Q: How does a small helical binder hold on to a surface where greasy side chains lie among charges and backbone groups that need polar partners?

A: That is the problem at this site on a polynucleotide kinase (PNKP) phosphatase domain-containing protein. All structures and binding outcomes here are computed, not measured.

Q: The target is: MVVIFDLDGTLANIEHRRHLVTNGNHNWDKFYEECVNDTPNVPVMMIYKILQKQNDTTMAILSGRSEVVRKQTEDWLDTNFIKYDILKMRPENDYTPDEELKRKWMIEISNREMIFCVFDDRQKVVDMWRQEGLCCFQVAKVDF

The starting binder is: DKKKEKLKKIKEKVKEKGKERVEELKKKGKKKKAEKIEKKGQQAVAWIHYLIENGEVLDDDQDKKFEENMLKLLE

Predicted starting complex, target first:
Amino acid sequence: MVVIFDLDGTLANIEHRRHLVTNGNHNWDKFYEECVNDTPNVPVMMIYKILQKQNDTTMAILSGRSEVVRKQTEDWLDTNFIKYDILKMRPENDYTPDEELKRKWMIEISNREMIFCVFDDRQKVVDMWRQEGLCCFQVAKVDF
Amino acid sequence: DKKKEKLKKIKEKVKEKGKERVEELKKKGKKKKAEKIEKKGQQAVAWIHYLIENGEVLDDDQDKKFEENMLKLLE
Repeated sequence: MVVIFDLDGTLANIEHRRHLVTNGNHNWDKFYEECVNDTPNVPVMMIYKILQKQNDTTMAILSGRSEVVRKQTEDWLDTNFIKYDILKMRPENDYTPDEELKRKWMIEISNREMIFCVFDDRQKVVDMWRQEGLCCFQVAKVDF
Repeated sequence: DKKKEKLKKIKEKVKEKGKERVEELKKKGKKKKAEKIEKKGQQAVAWIHYLIENGEVLDDDQDKKFEENMLKLLE
């Protein structure tokens, strides 16, 4: 079975850097650079590890985070004991909305009937997962 | 075994710093923040316990980063 996890706002707490791209700010370079300082979202991390231990389970991380910080993202996941079979990140200069990008990746990585469930936080993306007929666990709104 | 001890030491440090922070916040009358920090401390301890029980170990170059990440949850 395939389990899909979002990264920002799901496995990673990003509130400390959200201000860089909200309220008229567009400091995307700094926003991505600060990912090294994210704290782990511990309850989601634990669920990830528990699901990964199930037989014949493929763990896929699908993130709208830029490929520019792939090395930093891989290091962060390793530091937090998160191993994955698939890591998809936003290509440089690809401005496709997150929900469209992740729908494309869903089709690329697996047959839909093999996808067991999805964890994501952004409402537009959660709506897309559910419209595709998938069980999506929306990570609760946290203090951001 | 030495690598297993790193996680156990971090677990104990998180417990201690969590208690200290909660007591500090209660003295300042910040009850809701104290509850939030207490929950985050309990989650961090449970996470480290889970890692230990599952045979995870820290590489030599990762222990300071991991400890720092855990302690940040108490801020």

What does the binder edit L51I do?

A: It is predicted to be neutral. Leucine and isoleucine in helix 2 both rest against the target's Phe81, so either shape seems acceptable. The start remains the working design.

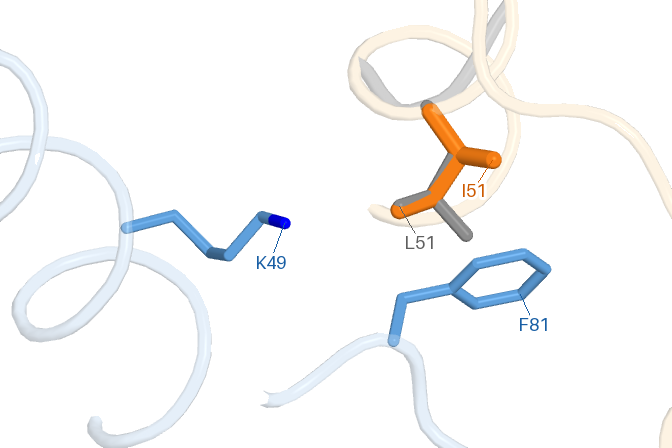
L51I near target Lys49 and Phe81, with the old side chain gray, the new one orange and target residues blue. The close-ups each come from a single predicted structure, whose polar contacts are dashed; the description keeps to bonds found in a majority of the models.

Q: What about A46I, Y50Q and N69F?

A: This variant ranks far worse and cannot be placed reliably on the target. Binder Tyr50 had covered target Met46, Lys49 and Ile50, while Ala46 and Asn69 only grazed the surface. Losing the ring or crowding those margins could be responsible.

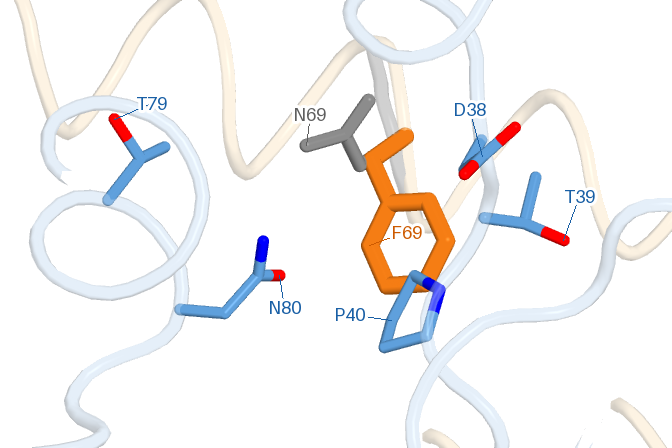
N69F laid onto the earlier pose, near target Asp38, Thr39, Pro40, Thr79 and Asn80.

Q: And A44V, E56L and F66H?

A: They are expected to hurt badly, leaving no dependable binding arrangement. Leucine cannot reproduce binder Glu56's salt bridge to target Lys49, and histidine is a more polar partner than Phe66 for target Phe81. Binder Ala44 had no consistent contact. The effects cannot be separated.

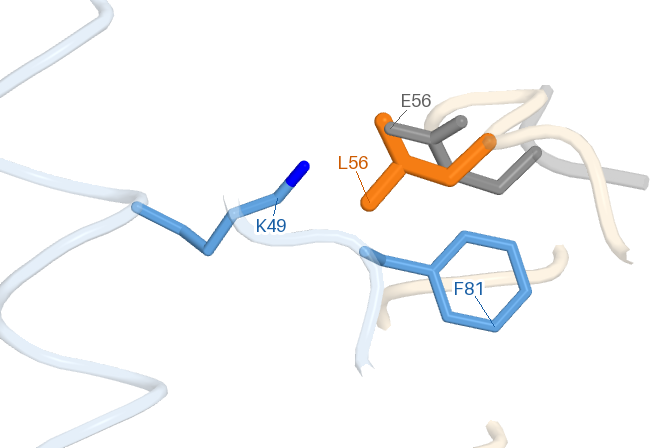
E56L laid onto the earlier pose, beside target Lys49 and Phe81.

Q: How does L58K fare?

A: It ranks about the same and is not kept. Like the leucine, this loop lysine touches target Phe81. It also reaches Thr79 and forms a salt bridge and backbone hydrogen bond with Asp78. Competition from water may cancel the benefit.

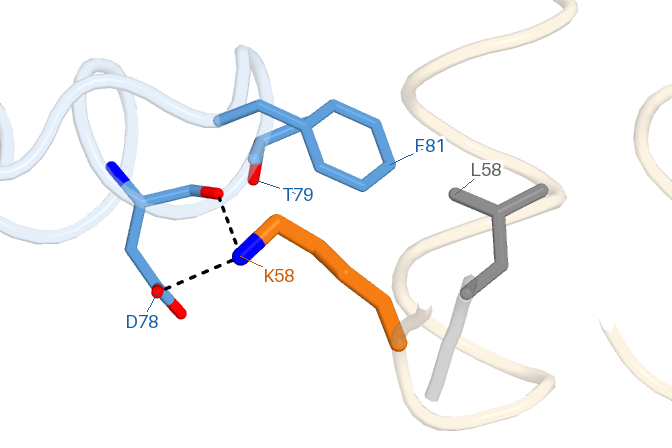
L58K with target Asp78, Thr79 and Phe81.

Q: What does L73I do?

A: It is predicted to be neutral, so leucine stays. This helix 3 side chain shifts from target Thr39 to Pro40, apparently an even trade.

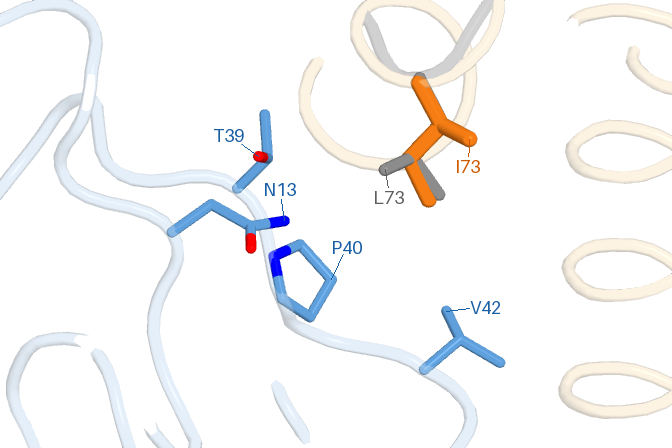
L73I near target Asn13, Thr39, Pro40 and Val42.

Q: And N69S?

A: It ranks better and becomes the working design. Both residues in helix 3 only brush target Asp38, Thr39, Pro40 and Asn80, and serine loses a faint touch on Thr79. These contacts don't explain the gain, though a smaller side chain may fit more easily.

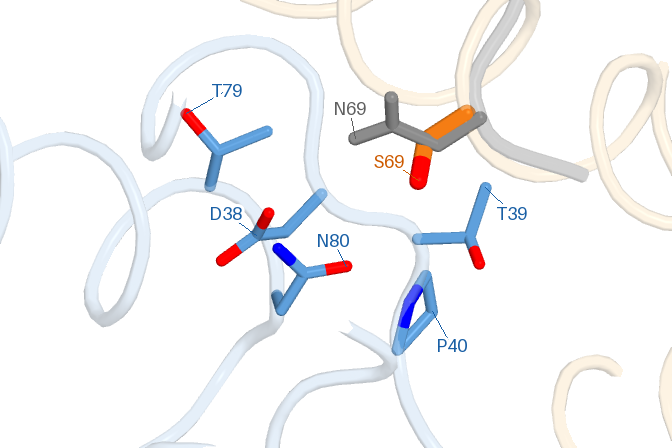
N69S among target Asp38, Thr39, Pro40, Thr79 and Asn80.

Q: What happens with Q43E?

A: The edit is predicted to be neutral and is set aside. Glutamine and glutamate in helix 2 both lie against target Val42 and Pro43, suggesting that their shared carbon stem matters more than the tip.

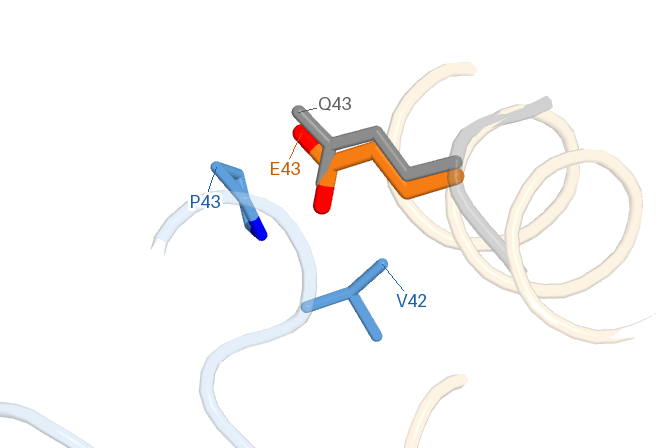
Q43E beside target Val42 and Pro43.

Q: What about L51Y, V57A and L58R?

A: This is expected to be a much weaker binder. Tyr51 and Arg58 still meet target Phe81, but binder Glu56 and position 57 lose touch with it. Binder Tyr50 gains a hydrogen bond to target Lys53. The bulkier residues may displace the binder's loop, though no edit is isolated.

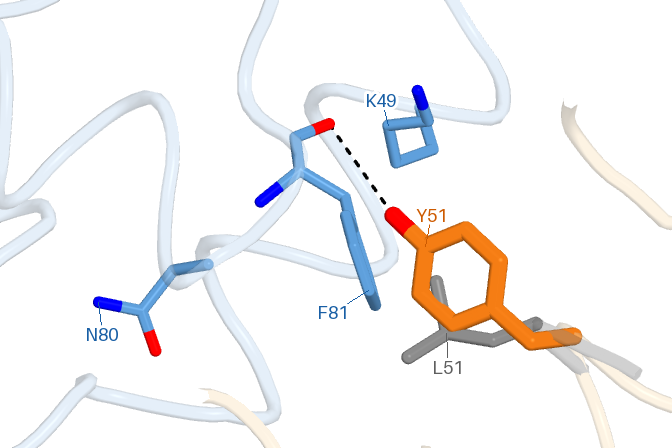
L51Y near target Lys49, Asn80 and Phe81.

Q: And W47Y with Q62H?

A: The pair ranks far better and is carried forward. In helix 2, Tyr47 keeps tryptophan's contacts with target Val42, Met45, Met46 and Lys49, and adds a hydrogen bond to the backbone of Asn80. In helix 3, His62 preserves glutamine's hydrogen bond to target Asp78.

Binder Leu7, Leu51 and Phe66 also gain contact with target Phe81, Lys49 and Asn80, respectively. Tyrosine plausibly suits a greasy patch with a polar edge, but either edit could contribute.

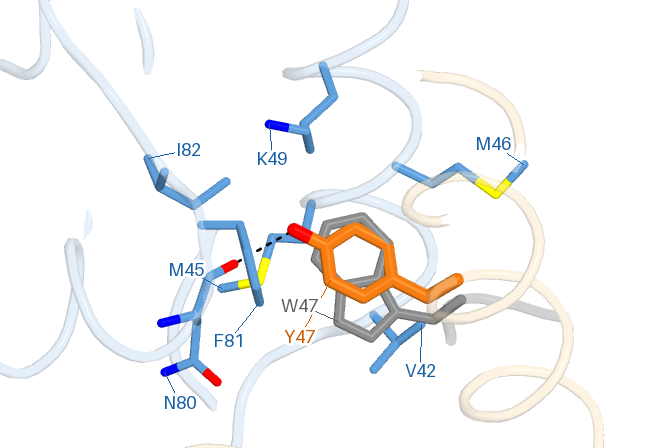
W47Y with target Val42, Met45, Met46, Lys49, Asn80, Phe81 and Ile82.

Q: How do L7I, L51A and N54K fare?

A: They are predicted to be strongly deleterious. Ile7 in helix 1 no longer holds contact with target Phe81, and Ala51 falls short of target Lys49. Binder Asn54's hydrogen bond to target Lys53 disappears, leaving two lysines that hardly meet. Thinner packing and charge repulsion may both matter.

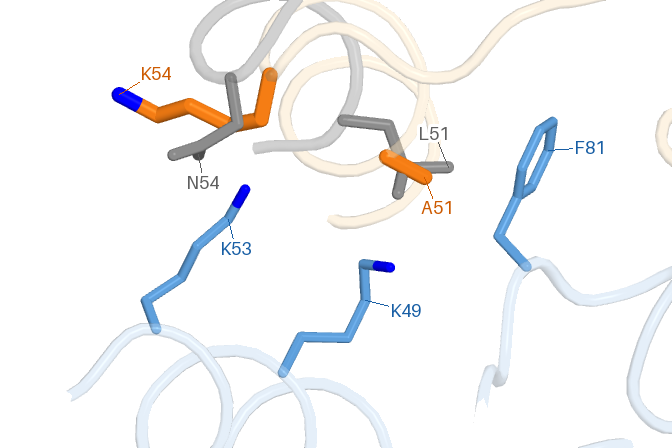
L51A and N54K near target Lys49, Lys53 and Phe81.

Q: What about E56Q, S69T and L73M?

A: The variant ranks worse. Gln56 stays against target Phe81 but loses the salt bridge to Lys49. Binder Ser69 hydrogen-bonds to target Asn80 in the working design, whereas threonine rests on Pro40 instead. Met73 spreads from target Pro40 to Thr39 and Val42, but the added packing seems not to make up for the polar losses.

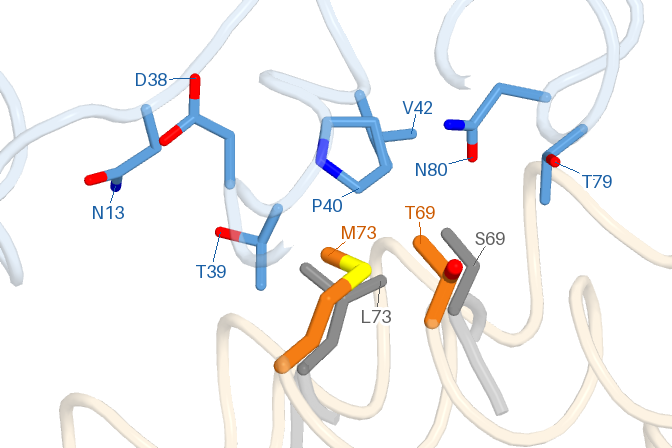
L73M and S69T near target Asn13, Asp38, Thr39, Pro40, Val42, Thr79 and Asn80.

Q: And Q43E on the current working design?

A: Again it ranks about the same and is not kept. Contact with target Val42 and Pro43 persists, and binder Lys65 picks up target Thr79 without evident benefit.

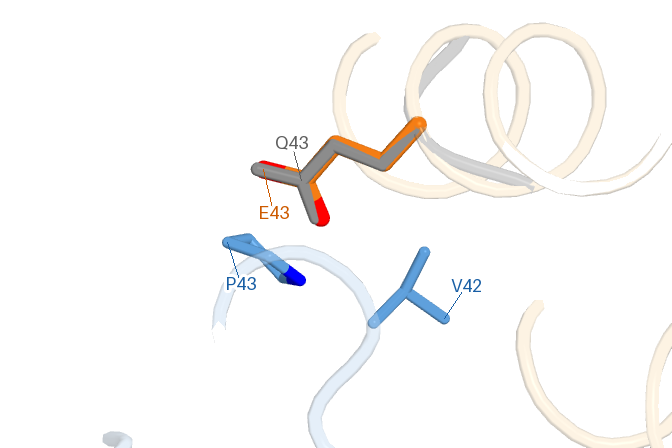
Q43E against target Val42 and Pro43.

Q: What do Q43I, Y47E and L51Y do?

A: They are expected to hurt severely, and no reliable complex emerges. Glu47 puts a charge where a ring covered target Val42, Met45 and Met46, a likely cost. Branched Ile43 or bulky Tyr51 could also disturb how helix 2 sits.

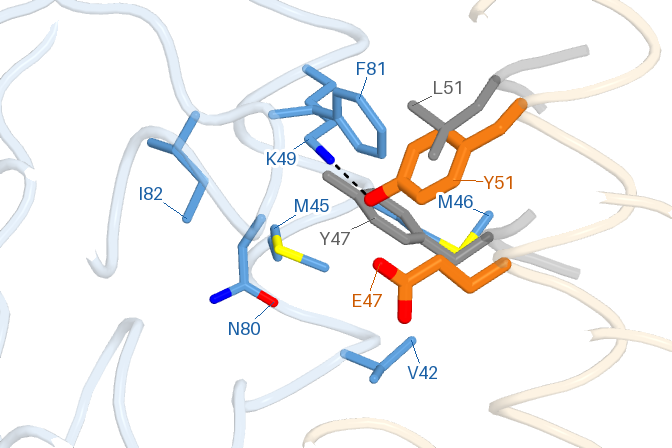
Y47E and L51Y laid onto the earlier pose, near target Val42, Met45, Met46, Lys49, Asn80, Phe81 and Ile82.

Q: And E56D with S69I?

A: This variant ranks far worse. The shorter Asp56 keeps the salt bridge to target Lys49 but loses Phe81. Ile69 trades the hydrogen bond with target Asn80 for packing against Pro40. Binder Phe66 and Lys72 also let go of target Asn80 and Asn37, respectively, so helix 3 may be shifting.

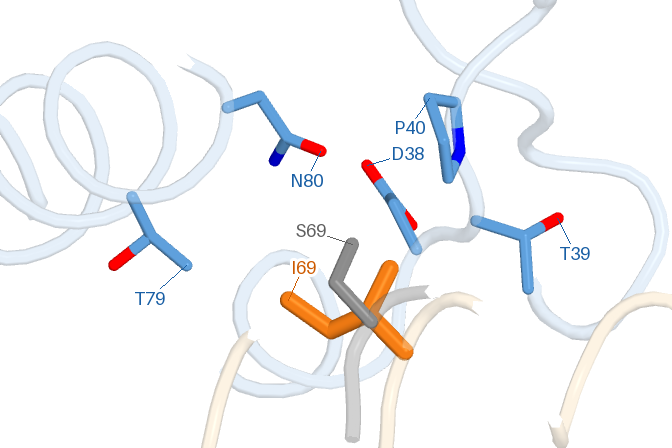
S69I among target Asp38, Thr39, Pro40, Thr79 and Asn80.

Q: What about A44V, Y47F and F66Y?

A: Together they are predicted to be deleterious. Phe47 retains the packing but has no hydroxyl for the backbone of target Asn80, and binder Ser69 loses its bond to that residue too. Tyr66 adds contact with target Thr79, while Val44, like alanine, only skims target Val42. The result fits a role for Tyr47's hydroxyl without proving it.

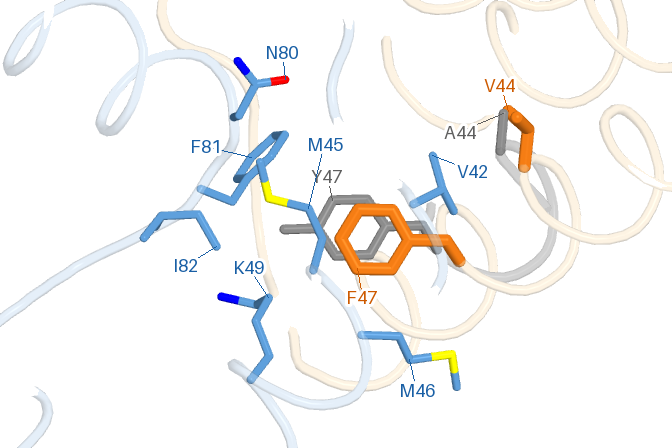
Y47F and A44V near target Val42, Met45, Met46, Lys49, Asn80, Phe81 and Ile82.

Q: How do K28E, I37V and L58T fare?

A: They are expected to help and enter the working design. Binder positions 28 and 37, in helices 1 and 2, have no lasting target contact before or after. Thr58 touches target Phe81 less than leucine did, while binder His62 and Lys65 gain packing against target Asp78 and Thr79, respectively. Helix 3 may settle closer, but the contacts don't reveal which edit matters.

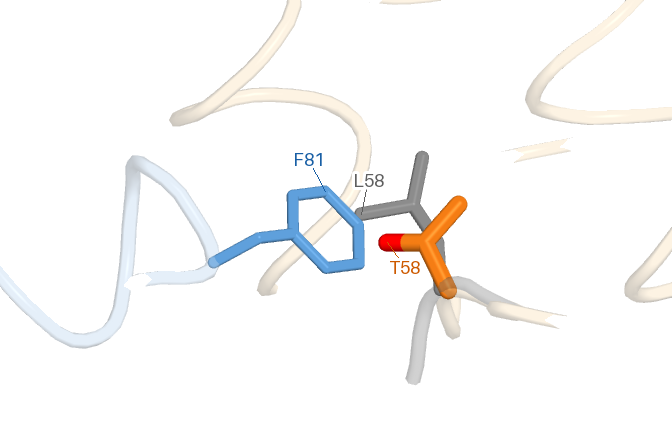
L58T beside target Phe81.

Q: Which design is best overall?

A: That last variant, carrying K28E, I37V, W47Y, L58T, Q62H and N69S. It is expected to be a much stronger binder than the start, and its interface is modelled with confidence.

Its sequence is: DKKKEKLKKIKEKVKEKGKERVEELKKEGKKKKAEKVEKKGQQAVAYIHYLIENGEVTDDDHDKKFEESMLKLLE

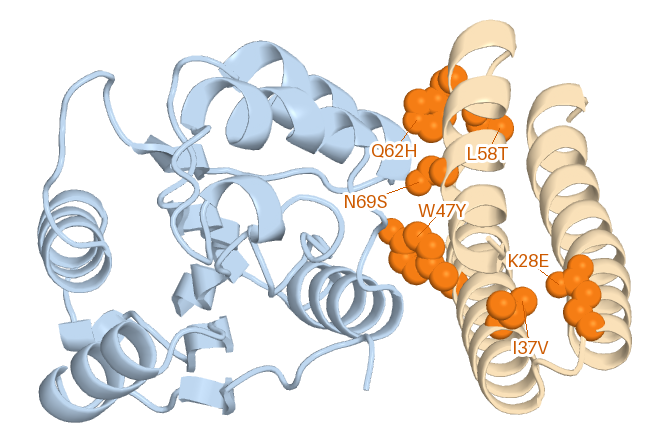
The final complex, with the target pale blue, the binder pale orange and side chains that differ from the start as orange spheres.

Q: What does this target want from a binder?

A: The predictions favor aromatic cover for its hydrophobic helix. Binder Tyr47 lies over target Val42, Met45 and Met46 while bonding to the Asn80 backbone, and binder Tyr50 covers target Met46 and Ile50. Around target Phe81, they favor binder Leu7, Phe66 and a medium aliphatic residue at 51.

At the edges, they favor binder Glu56, long enough to reach both target Lys49 and Phe81, neutral Asn54 facing target Lys53, His62 beside target Asp78, and a small serine at 69 near target Asn80. Binder positions 43, 58 and 73 tolerate some variation.

The changes to avoid, though seen only in combinations, are bulk or branching at binder position 69, a charge at 47, tyrosine or alanine at 51, lysine at 54, and a shortened or uncharged side chain at 56.